The nanobody covered a mostly helical surface of a bacterial shikimate kinase, where hydrophobic and charged side chains lay beside a short loop with exposed backbone. All structures and binding effects described here were model predictions, and experiments might show something different.

The target sequence was: MKKTIIISPGCGKTTLSKKYKKLIDIDSLLTKNEKIFLKKHFINGNFEKHLEKEYNILKNKIKNLNDELILLTNHPIQAEKYQLKIIGNYKLSRDNLEKILNDRKKGNDFFHNDITLITWYLNKDSIIFNSFSDLDKIIQKYI

The starting nanobody was: QVQLVESGGGLVQPGRSLRLSCAASGYTFNFPLMAWYRQAPGKQRELVASIFSKSLTDYADSVKGRFTISRDNGKNTVYLQMNSLKPEDTAVYYCNVRLRGYWGQGTQVTVSS

Residues were numbered sequentially along each chain, without an antibody numbering scheme. Each candidate was made from the current lead, initially the starting nanobody, and compared with it.

The first candidate, S50G+L56F, altered CDR2, where S50 hydrogen-bonded to target D114 and L56 lay against target E98 and L117. Its predicted grip on the target was looser than before, and the lead was kept. No reliable pose emerged, so any explanation was an inference: glycine removed a hydrogen-bonding hydroxyl, and phenylalanine may have been too bulky for the leucine's place.

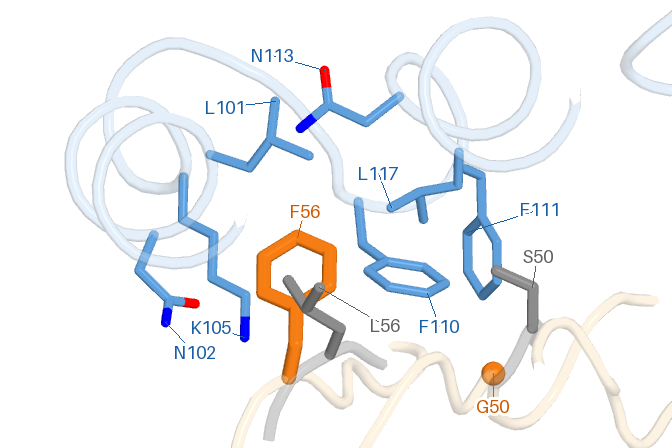
S50G and L56F near target K105, F110 and L117, with old side chains in gray, new ones in orange and target residues in blue. In every panel, a dashed line is a polar contact in that particular model; a bond that most other predictions lack is treated as absent in the text.

S55G+L99G+R100G reached into two loops. In CDR2, S55 hydrogen-bonded to target E98. In CDR3, L99 touched target F47 and L122 and made a backbone hydrogen bond with target E48, while R100 formed a salt bridge with that same glutamate. The edits were predicted to leave a much weaker binder, which could not be placed with confidence. Three glycines stripped away side-chain contacts and probably made the loops more costly to order on binding.

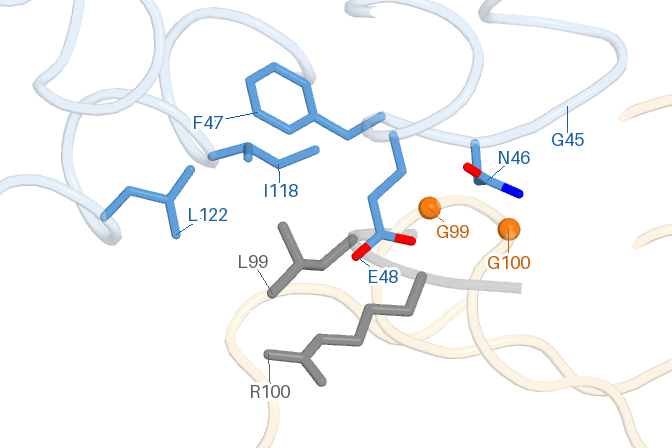
L99G and R100G beside target F47, E48, I118 and L122.

F52Y+R98S+L99G again changed L99, along with CDR2 residue F52, which rested on target L117 and W120, and CDR3 residue R98. That arginine touched target F42, hydrogen-bonded to the backbone of target F42, G45 and F47, and paired with target D114. The predicted effect on affinity was strongly detrimental, with no dependable pose. Shrinking two adjacent CDR3 residues may have hollowed out the interface, although the tyrosine's added hydroxyl could also have contributed.

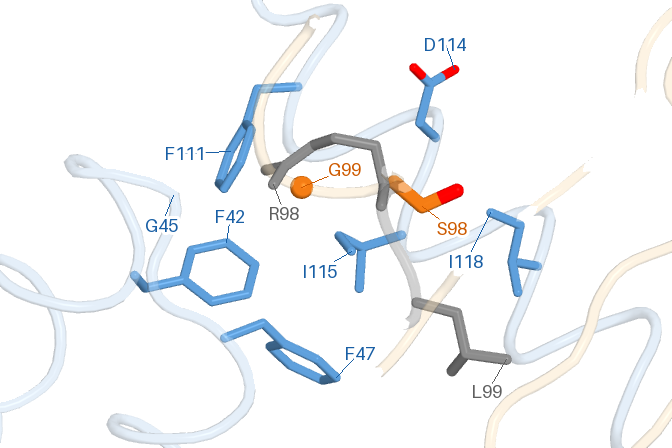
R98S and L99G with target F42, F47, D114 and I118.

S50L+F52I+D58E lay wholly in CDR2, replacing the serine bonded to target D114, the ring on target L117 and W120, and an aspartate against target F110. The edits presumably made the binder far inferior to the current lead, and its position on the target was unresolved. Leucine could not hydrogen-bond to D114 and isoleucine lacked a flat aromatic face, but no single edit could be blamed.

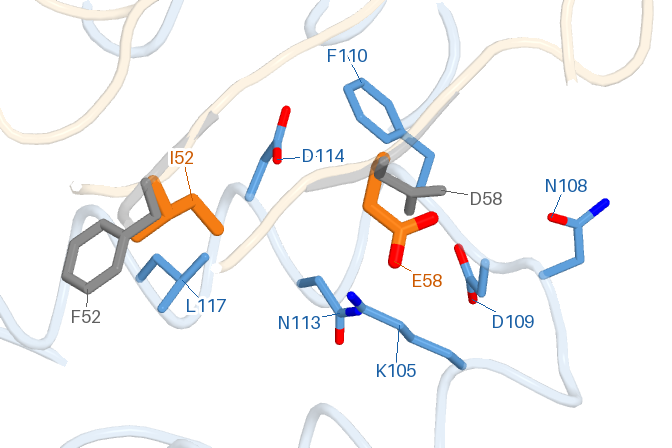
F52I and D58E near target F110, N113, D114 and L117.

P32N+L56G+D58F changed the CDR1 proline resting on target Y121, the leucine on target E98 and L117, and the aspartate beside target F110. The modelled grip was much looser, and no convincing complex formed. Losing the proline's rigidity and the leucine's nonpolar surface plausibly cost more than a new ring near F110 could repay.

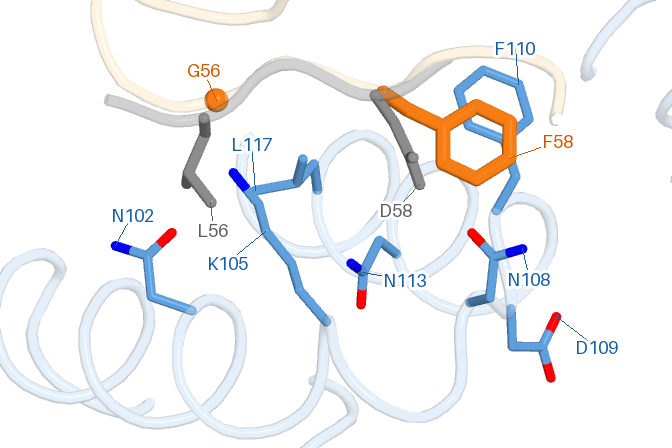
L56G and D58F near target K105, F110 and L117.

D58N+L99G+R100G neutralized the aspartate next to target F110 and removed the CDR3 side chains that touched target F47, L122 and E48. The computed result was a far weaker binder without a settled pose. The same two glycines had appeared in the second candidate with a different companion, which cast suspicion on the stripped CDR3. The starting design was still the lead.

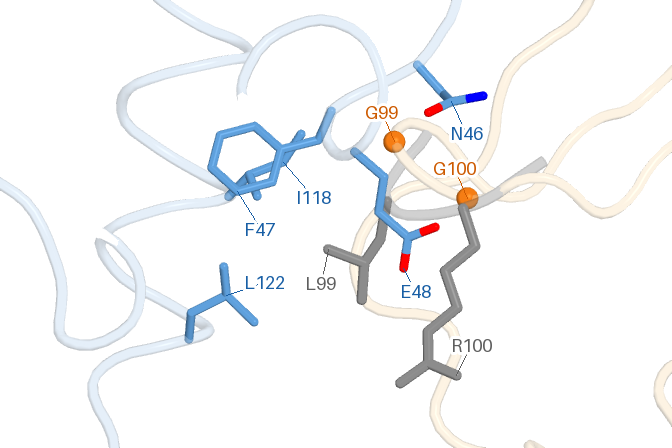
L99G and R100G with target N46, F47, E48 and L122.

In L33Q+S53E+T57E, the CDR1 leucine had touched target D114 and I118. In CDR2, S53 had only grazed target R94 and E98, and the backbone of T57 had hydrogen-bonded to target K105. The predicted effect on affinity was beneficial, and all three edits passed into a new lead.

Q33 kept both of the leucine's contacts and added a hydrogen bond to D114, E53 formed a salt bridge with R94, and E57 found no steady partner. Elsewhere, binder F52 gained contact with target Y121, while binder S55 lost its bond to target E98 and binder L99 left target L122. Giving two charged target residues complementary partners probably outweighed these losses.

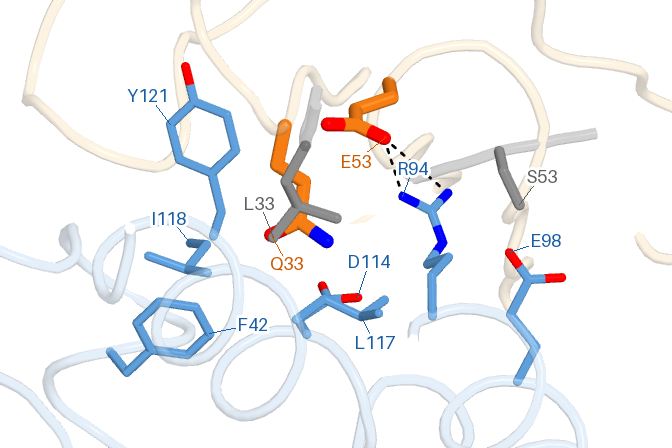
L33Q and S53E with target R94, E98, D114 and I118.

L56H+R98L came next. In the current lead, L56 touched target L117, while R98 retained its contact with target F42, its bonds to the backbone of F42 and F47, and its salt bridge with target D114. The pair presumably made the binder superior to the current lead, and both edits were carried forward.

H56 hydrogen-bonded to target E98 and touched target L101 and L117. L98 gave up the salt bridge and F42 but kept the backbone bond to F47, nestling against target G45, N46, F47, D114 and I118. Framework residue L47 also reached target F110, whereas binder Q33 lost target I118 and binder N30 lost a backbone bond to target Y121. Leucine may have filled this partly nonpolar site without the cost of desolvating an arginine, though the histidine's share was unknown.

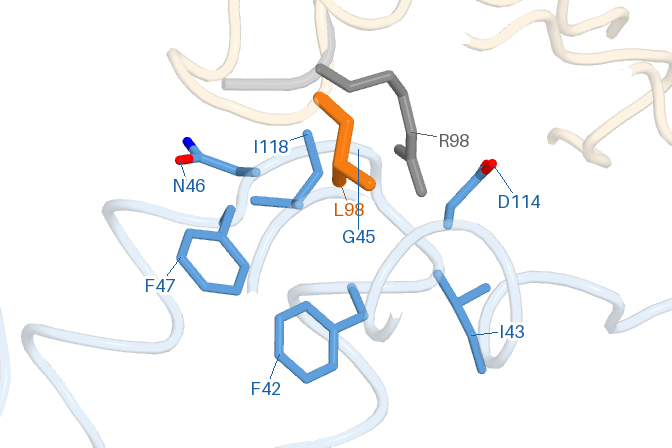
R98L among target G45, N46, F47, D114 and I118.

D58E+Y59L+L99M changed an aspartate that now touched target F110 and paired with target K106, but sat near the like charge of target D114. Its CDR2 neighbor Y59 only brushed F110, and L99 lay on target F47 and I118. The predicted grip was no tighter or looser than before, so the lead stood.

E58 traded the K106 salt bridge for a hydrogen bond to target N113 and no longer crowded D114. L59 remained peripheral, and M99 kept the backbone bond to target E48 but lost the leucine's packing. Gains and losses may have cancelled.

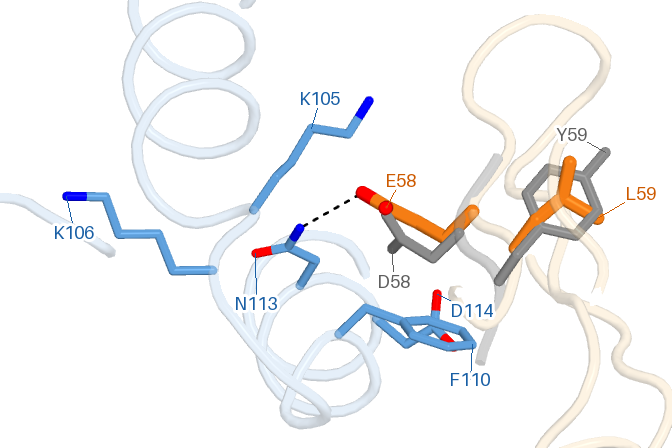
D58E and Y59L near target K106, F110, N113 and D114.

L99Q+G101T altered the CDR3 leucine on target F47 and I118 and a nearby glycine that skimmed target G45 and N46. The edits were expected to leave a much weaker binder, and no trustworthy pose was found. A polar amide may have suited the hydrophobic patch poorly, or threonine may have denied the loop a conformation available to glycine.

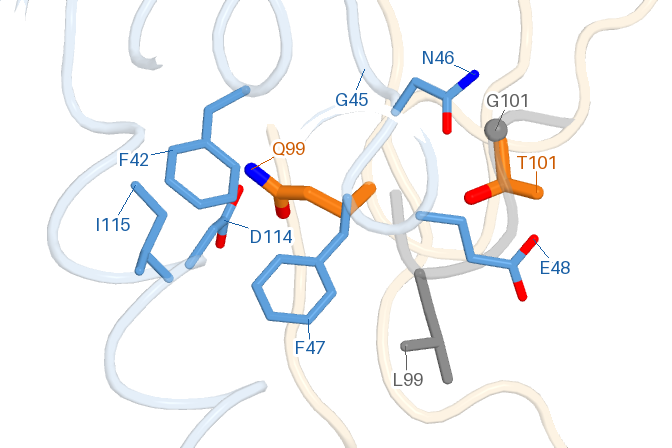
L99Q and G101T near target G45, N46, F47 and E48.

S55G+H56I+L99P replaced a serine now bonded to target R94, the histidine contacting target E98, L101 and L117, and the leucine whose backbone paired with target E48. The computed effect on affinity was severely detrimental, leaving the pose uncertain. Proline has no backbone NH and restricts the chain, so it could have disrupted that pairing, while the other edits removed hydrogen-bonding groups.

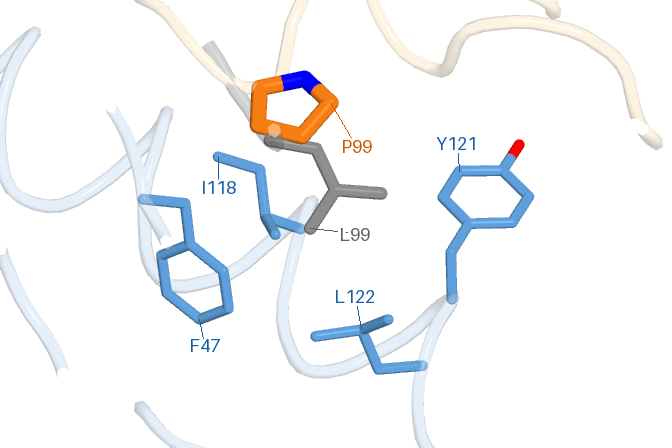
L99P beside target F47, I118, Y121 and L122.

Q33L+H56I+L98R restored two starting residues and again changed the histidine bonded to target E98. Q33 had been touching target D114, and L98 had been lying between the target loop and I118. The edits presumably made the binder inferior to the current lead.

L33 touched D114 and I118, I56 touched E98 and L117 without a hydrogen bond, and R98 recovered its salt bridge and its F42 contacts. However, the leucine's broad packing disappeared, as did a hydrogen bond from CDR3 residue N96 to the backbone of target G45. The result suggested that close fit along the loop mattered more than the salt bridge, although three positions had changed together.

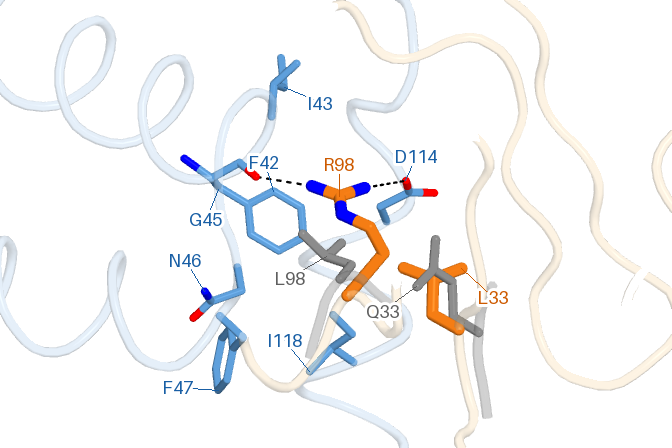
Q33L and L98R with target F42, G45, F47, D114 and I118.

Y59R+N96D+L98I changed the tyrosine at the edge of target F110, the asparagine bonded to target G45, and the leucine against the same target loop. The modelled grip was far looser, with no credible pose. Aspartate could not donate a side-chain hydrogen bond as asparagine could, and isoleucine, branching closer to the backbone, may have fitted the site poorly. The arginine's role was unclear.

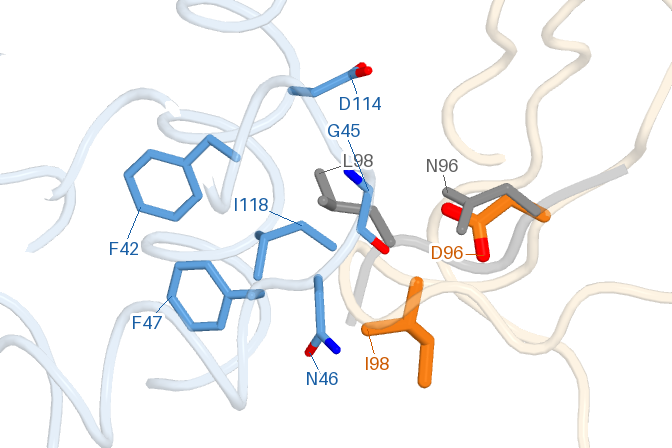
N96D and L98I near target G45, N46, F47 and D114.

H56L+E57T+D58E changed three consecutive CDR2 residues. H56 contacted target E98, L101 and L117, E57 scarcely reached target K106, and D58 paired with K106 while lying on target F110, close to target D114. The edits left a stronger binder by prediction, and this candidate became the lead.

With positions 56 and 57 back to their starting residues, L56 lay on E98 and L117, and T57 grazed target K105. E58 touched K105, F110 and target N113, hydrogen-bonding to the last, while binder L99 lost target F47. The longer acid probably reached a better partner while easing repulsion from D114. Yet D58E had also appeared in one neutral and one much poorer candidate, so its value seemed to depend on the accompanying edits.

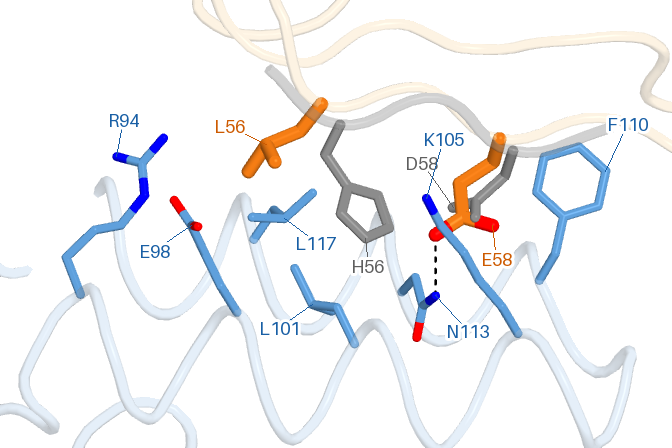
H56L and D58E with target E98, K105, F110, N113 and L117.

E53S+L56I+E58D replaced the glutamate paired with target R94, the leucine on target E98 and L117, and the glutamate bonded to target N113. The expected effect on affinity was strongly detrimental, and the binder had no well-defined pose. Serine could not keep the salt bridge, aspartate may have fallen short of N113, and isoleucine changed the shape offered to L117. The lead was retained.

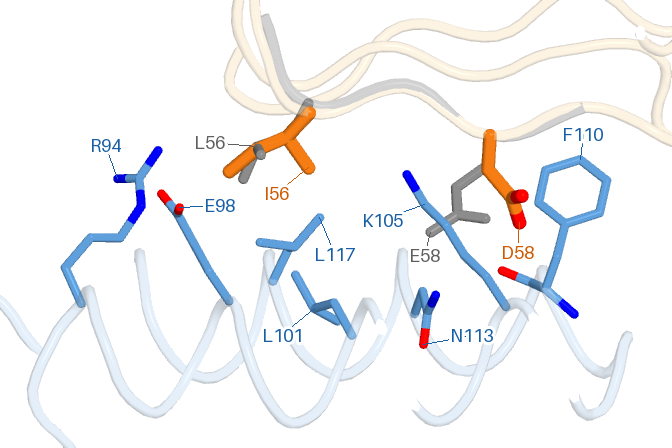
L56I and E58D near target E98, F110, N113 and L117.

The best design overall was therefore the lead produced by H56L+E57T+D58E. It differed from the start by L33Q+S53E+D58E+R98L, had a confidently modelled interface, and was predicted to bind far better.

Its sequence was: QVQLVESGGGLVQPGRSLRLSCAASGYTFNFPQMAWYRQAPGKQRELVASIFEKSLTEYADSVKGRFTISRDNGKNTVYLQMNSLKPEDTAVYYCNVLLRGYWGQGTQVTVSS

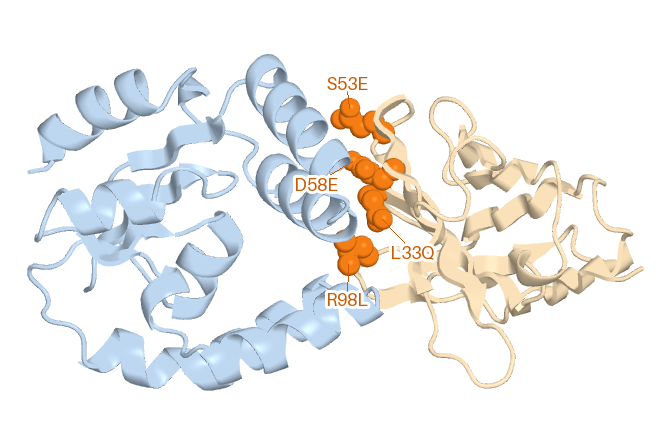
The whole final complex, with the target in pale blue, the binder in pale orange and side chains differing from the start as orange spheres.

The predictions favored a CDR3 that followed the target loop closely, with N96 bonded to target G45, leucines at 98 and 99 making backbone bonds to target F47 and E48, and R100 paired with E48. Nonpolar binder residues covered the hydrophobic surface: P32 and F52 on target Y121, F52 and L56 on target L117, L99 on target I118, and framework L47 on target F110 and F111. Polar partners completed the interface, with binder S50 and Q33 at target D114, E53 at target R94, and E58 at target N113.

Binder positions 57 and 59 made little contact, and histidine at 56 and methionine at 99 were tolerated in the combinations tried. The predictions disfavored candidates with glycine in place of contacting side chains, glutamine or proline at 99, isoleucine at 56 or 98, or an acid at 96, although each of these was seen only alongside other edits.